# A minibinder against a YqgE/AlgH family protein

The target was a YqgE/AlgH family protein from Bacteroidota, and the sequence used may represent a single domain of it. Its site combined a short helical stretch, the surrounding loops and two strand residues, with hydrophobic side chains lying beside charged ones.

Target sequence: MIPTRGKVLISEPFLPDPNFSRTVILITDHEDHGTVGFVLNQKTDFAVNMLLKELPNVNSTVFQGGPVDLESFNFIHSYGHITGAIEISNNLYWNGDFKQIQDELKDGSLDANNFKFFIGYSGWAPGQLAAELAEKSWIVGELESNYILSSEKEDKDLWKHAIRGIGGEDSLLANSPLDPNLN

Starting binder, 64 residues: DLEDYIESVEGGDVDLSEYEQVGDNRYRYEFEAEEDGETYHVTIVVFEIPDDPSKFLILINIRR

The two are predicted to dock like this:
């Protein structure tokens, strides 16, 4: 599977080192200038309203998306009407006009449960992700948007769900909408 | 010693007067360190917690 916007990078399951994280990274940008992604399953101990005073009514958990630009916030959400939001995949969007997001979360027209909030991001220079894939550091996979946006799954449970989705026969199952795939 | 310095920062030993304020409650400190012939680029970001002044969120990135 080729890494593209909307795909996930899943950390290799074979490493026995307990200090290696079981990580799932959503790719939000994959272009000639490099790749941007967000680690979906590294929670902080802090709610959005503890770190970002402009969103005082948002008590969602903040996730650490990666080590780059650690002071910045990024939003992944399901609201395509937000001005300037970048479509990642069907019903999945990145950022958008902050004032609009702020106002519409405050008035209740947006549901914070349909957002995932990040500090920092993961970045790859041109060619870096391809090299890491050649070294078997990552497996490219897919996740449903409700799993991407969920804050309620335990970190290890998201990785397990993602790794099960790459079981080698998923493409065959997808090609059999009315019958079970016959492998 | 880079490792000792990083451990002290993780323990909360930070002097925010040395940091660049990059937001209302956000501070950044960047520097280079050399160990064993390698140059490391270090970024430290500190979030002050407005409603709990005894608590910081401290984020550290180290890259070569």
């Amino acid at each position: 599977m080729i890494p593209t916007r909307g795909k996930v990078l899943i950390s290799e399951p074979f490493l026995p080192d307990p200090n290696f994280s079981r990580t799932v990274i959503l790719i939000t940008d994959h272009e000639d200038h490099g790749t941007v992604g967000f680690v979906l399953n590294q929670k902080t101990d802090f709610a959005v309203n503890m770190l970002l005073k402009e969103l005082p009514n948002v008590n969602s958990t903040v996730f650490q998306g990666g080590p780059v630009d650690l002071e910045s916030f990024n939003f992944i959400h399901s609201y395509g009407h937000i001005t300037g939001a970048i479509e990642i995949s069907n019903n999945l969007y990145w950022n958008g006009d902050f004032k609009q997001i702020q106002d519409e979360l405050k008035d209740g027209s947006l549901d914070a449960n349909n957002f995932k909030f990040f500090i920092g991001y993961s970045g790859w220079a041109p060619g870096q992700l391809a090299a890491e894939l050649a070294e078997k550091s990552w497996i490219v996979g897919e996740l449903e948007s409700n799993y991407i946006l969920s804050s309620e799954k335990e970190d290890k449970d998201l990785w397990k769900h993602a790794i099960r989705g790459i079981g080698g026969e998923d493409s065959l199952l997808a090609n059999s909408p009315l019958d079970p795939n016959l492998n | 010693d880079l490792e000792d310095y990083i451990e002290s920062v993780e323990g909360g030993d930070v002097d925010l007067s040395e940091y660049e304020q990059v937001g209302d409650n956000r501070y950044r400190y960047e520097f280079e360190a050399e160990e064993d012939g390698e140059t490391y680029h270090v970024t430290i970001v500190v979030f002050e917690i407005p409603d709990d002044p005894s608590k910081f969120l401290i984020l550290i990135n180290i890259r070569r």

All structures and binding effects described here were computed, not measured. Each step made one or more swaps in the reference, meaning the best design up to that point, and was compared with it. Swaps always refer to binder residues.

## Strand 3

Step 1 introduced F47W, which was predicted to enhance engagement with the target. On binder strand 3, the phenylalanine had rested against target L51, E71, F73 and I119. Tryptophan kept these partners and added a hydrogen bond to the backbone of target L70, probably benefiting from an indole NH that phenylalanine lacks. Elsewhere, binder I49 reached target M50, and binder D24 came near the like-charged target E54. The variant became the reference.

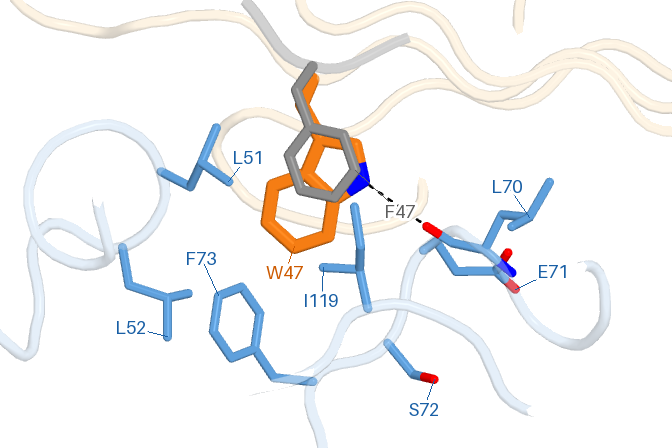
F47W among target L51, L70, E71, F73 and I119, with the old side chain in gray, the new one in orange and target residues in blue. Dashes in these pictures mark polar contacts in a single prediction; a bond that most other predictions lack is treated as absent in the text.

Taken on its own, W47V in step 2 appeared to disfavor predicted binding strongly. The variant could not be placed reliably on the target, so its contacts were unknown. Valine was presumably too short to span the surface that tryptophan covered, and its side chain cannot form hydrogen bonds. W47 stayed.

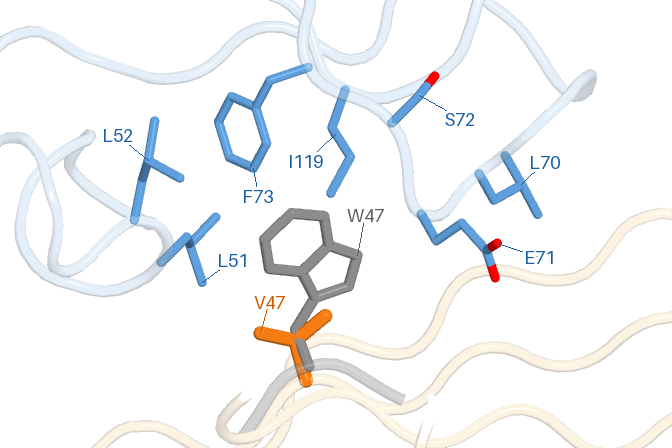
W47V with target L51, L70, E71, F73 and I119.

On the prediction for step 3, V45K would make binding much weaker. Binder V45, also on strand 3, had sat against target L70 and E71, whereas the lysine variant gave no dependable model of the complex. A long, charged side chain may have been hard to accommodate against the leucine, even with a glutamate nearby. The swap was dropped.

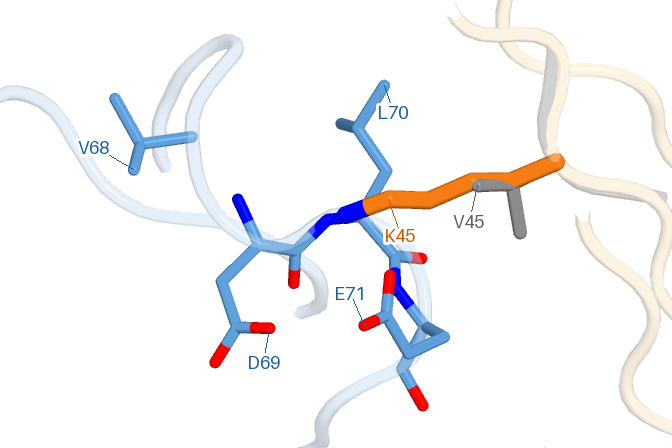
V45K, overlaid on the reference pose, beside target V68, D69, L70 and E71.

## The loop after strand 3 and the adjoining strands

In step 4, predicted affinity for the P50L variant went up sharply. In the reference, this loop proline had only grazed target M50. Leucine lay against target M50, L51, L52 and K53, and its backbone formed a hydrogen bond with that of M50. Replacing proline frees a backbone NH and relaxes the chain's geometry, so both backbone and side chain plausibly contributed. L50 joined W47 in the reference.

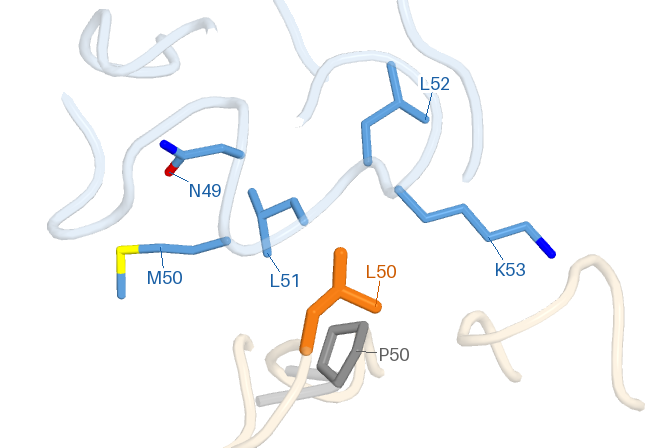
P50L alongside target N49, M50, L51, L52 and K53.

With W47Y in step 5, the binder's engagement was expected to be roughly preserved. Tyrosine retained target L51, E71 and F73, lost I119, and formed hydrogen bonds to the target backbone at both L70 and E71. The added polar contact may have offset the smaller ring, suggesting that either aromatic donor suited this position. The reference kept W47.

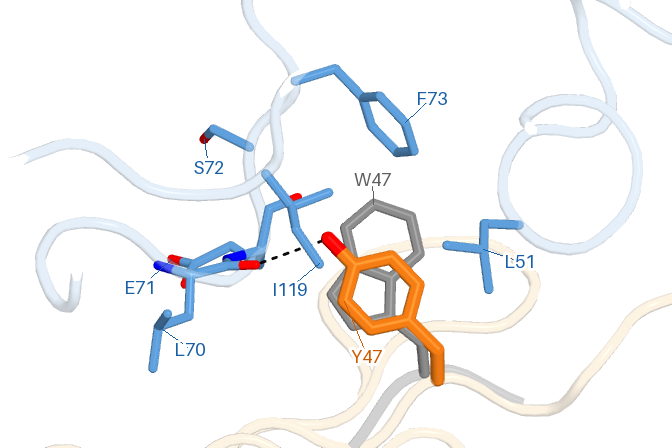
W47Y with target L51, L70, E71, F73 and I119.

By itself, R28P in step 6 appeared to disfavor binding in the model. The arginine on binder strand 2 had formed a salt bridge with target E71. Proline made no lasting contact, and binder V22 also lost its hold on that glutamate. The cost could have come from the missing charge pair, from proline's poor fit in a strand, or from both. R28 was retained.

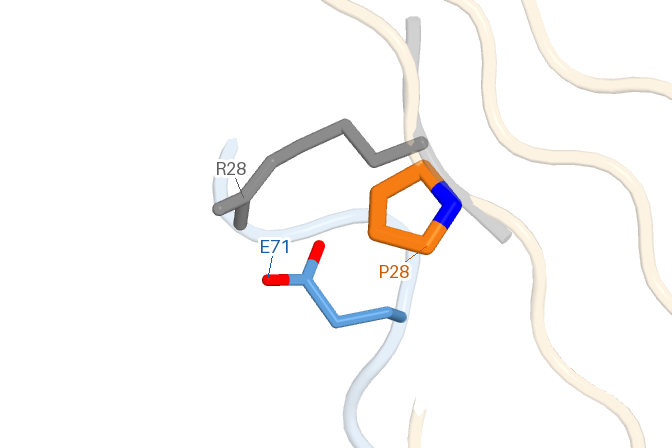
R28P and target E71.

Step 7 combined E48Q+I49V, which on this prediction would make binding stronger. Binder position 48, on strand 3, only brushed target M50 before and after, while loop residue V49 met target F46 and M50 as isoleucine had. Binder W47 gained a contact with target S72, hinting at a small shift in fit. The contacts otherwise explained little, and neither swap could be credited separately. Both entered the reference.

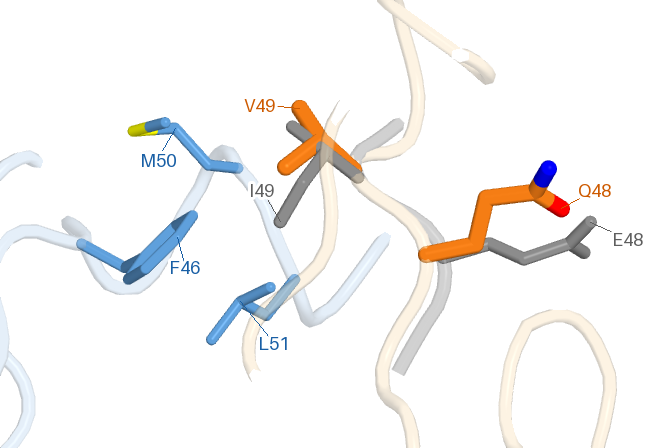
E48Q+I49V near target F46, M50 and L51.

Predicted affinity for the V49D+I60V variant in step 8 stayed about the same. Aspartate kept target M50 but lost F46, and binder position 60, on strand 4, remained at the fringe of target L70. Binder R26 stopped leaning on target E71, while binder D24 was no longer close to target E54. Relief of that repulsion may have balanced the lost packing. Neither swap was carried forward.

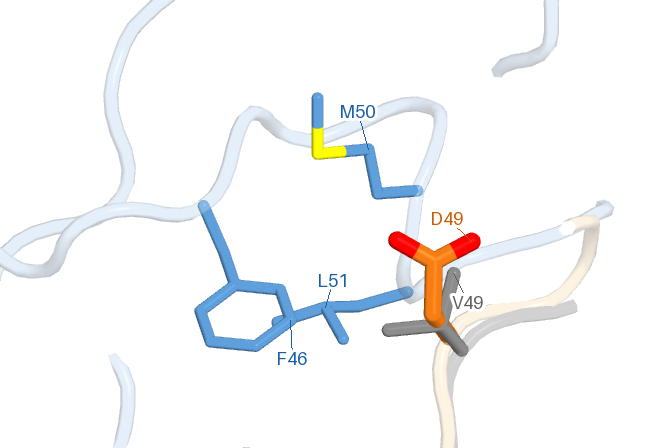
V49D near target F46, M50 and L51.

When the binder took on V45Q in step 9, its modelled engagement was severely impaired. Valine's close fit against target L70 and E71 gave way to glancing contacts with D69 and E71. Together with the lysine result, this suggested that long polar side chains were a poor match here, where valine offered a compact hydrophobic shape well suited to a strand. V45 remained.

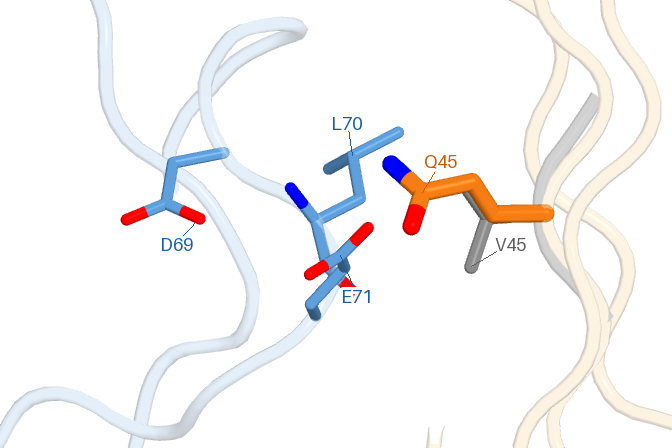
V45Q beside target D69, L70 and E71.

Taken as a pair, Q48Y+L50E in step 10 appeared to disfavor predicted binding. Tyrosine merely skimmed target M50 and L51. Glutamate kept the backbone hydrogen bond with target M50, still met L51 and K53, and added a hydrogen bond to the K53 backbone, but it no longer nestled against M50 or L52. Reduced hydrophobic coverage was a plausible cause, although the swaps were not tested apart. The reference was unchanged.

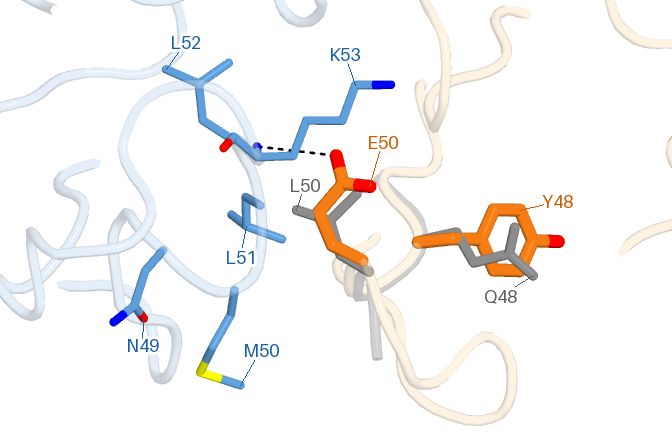
Q48Y+L50E alongside target N49, M50, L51, L52 and K53.

## Strand 4 and its neighbors

On the prediction for step 11, N61H would make binding essentially no different. Asparagine and histidine both rested against target P67 from binder strand 4, and the ring found no additional partner. The reference kept N61.

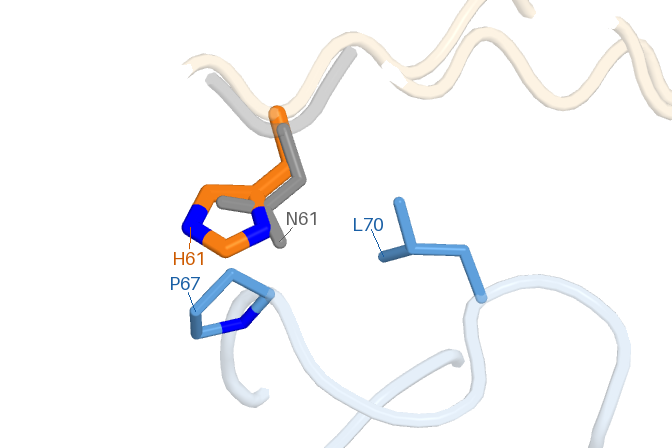
N61H with target P67 and L70.

In step 12, predicted affinity for the W47F+L50P variant went down steeply. These swaps restored two starting residues while leaving binder Q48 and V49 in place. Phenylalanine lost the hydrogen bond to target L70 and the contact with S72. Proline gave up the backbone hydrogen bond and the packing along target M50 to K53, retaining only a faint touch on M50. This agreed with steps 1 and 4, though it did not show how the loss was divided. W47 and L50 stayed.

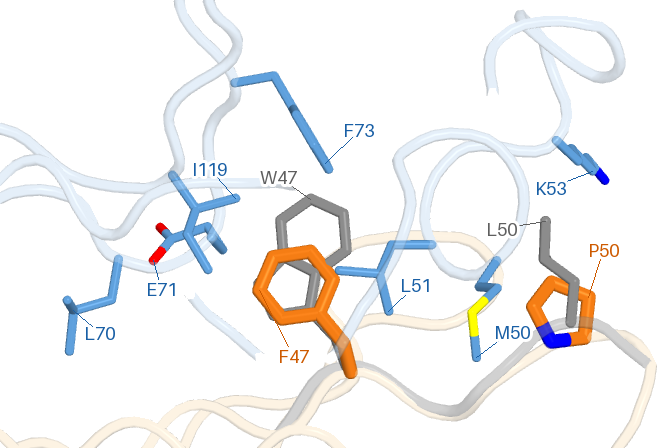
W47F+L50P among target M50, L51, K53, L70, E71, F73 and I119.

With V45A+L59A in step 13, engagement was predicted to be impaired. Binder V45 had contacted target L70 and E71, and binder L59, on strand 4, had contacted target Q64, L70 and I119. Each alanine reached only L70. Binder L57 picked up target I119, but apparently did not make up for the surface lost by shortening both side chains. Their separate costs were unresolved, and both swaps were discarded.

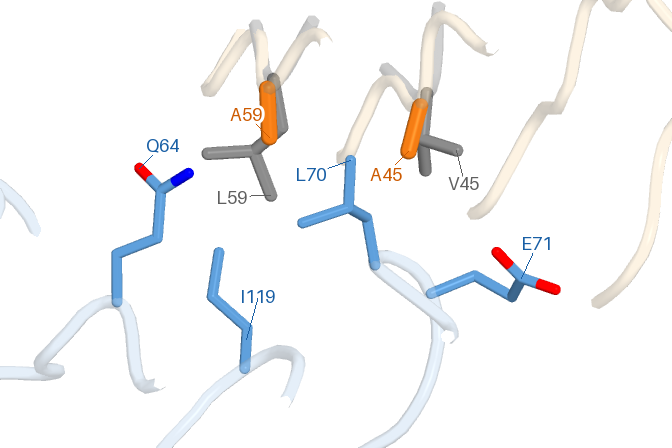
V45A+L59A with target Q64, L70, E71 and I119.

Taken alone, F56L in step 14 appeared neutral for computed binding. Either side chain at this strand 4 position made only marginal contact with target F46. Binder D24 ceased to lie near target E54, without evident benefit. F56 was kept.

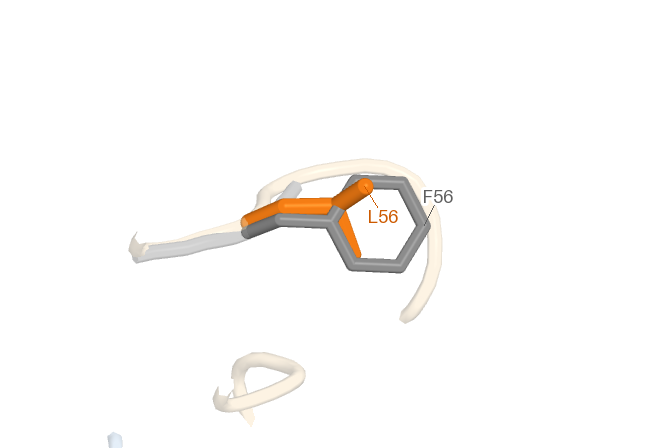
F56L on the binder, with no target residue near enough to draw.

On the prediction for step 15, I60V would leave binding about as it was. Isoleucine and valine alike scarcely reached target L70, so removing a carbon changed little at the interface. The result also suggested that V49D had been roughly neutral in step 8. The swap was not adopted.

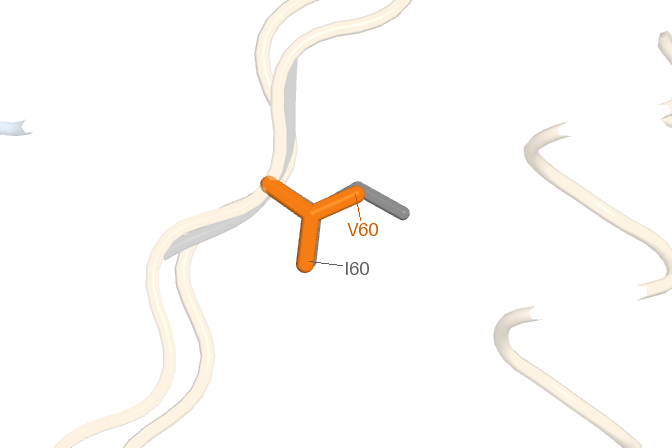
I60V on the binder, with no target residue within drawing range.

## What the target wants from a binder

The best design was the reference established in step 7, carrying F47W+E48Q+I49V+P50L. It was predicted to bind far better than the starting binder, and its interface was modelled with confidence.

Final binder: DLEDYIESVEGGDVDLSEYEQVGDNRYRYEFEAEEDGETYHVTIVVWQVLDDPSKFLILINIRR

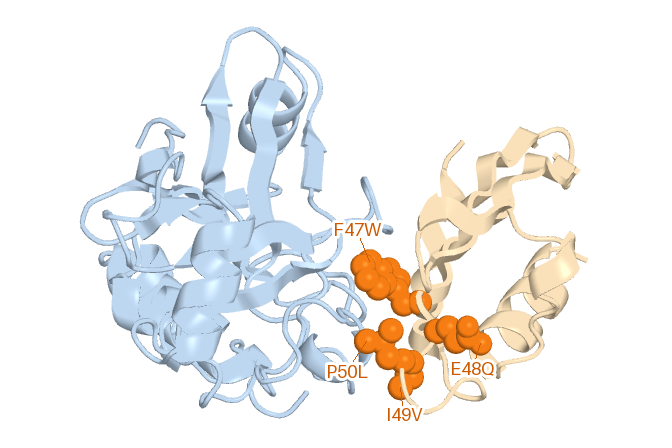
The whole final complex, with the target in pale blue, the binder in pale orange and side chains that differ from the start as orange spheres.

The predictions favored a large aromatic side chain with a hydrogen-bond donor at binder position 47, covering target L51 and F73 while reaching the L70 backbone. Tryptophan and tyrosine served about equally well. At binder position 50 they favored leucine, which paired a backbone hydrogen bond to target M50 with packing along M50 to K53.

Around these anchors, the models favored keeping compact, hydrophobic V45 on the binder against target L70, and binder R28 opposite target E71. Binder L59 added hydrophobic coverage of target L70 and I119, although its contribution was never isolated, and binder Q48 and V49 were supported only as a pair. The swaps tried at binder positions 56, 60 and 61 mattered little.

On the binder, the predictions argued against a small side chain at 47, long polar or charged residues at 45, and proline at 28 or 50. They also disfavored Q48Y+L50E and trimming positions 45 and 59 together to alanine.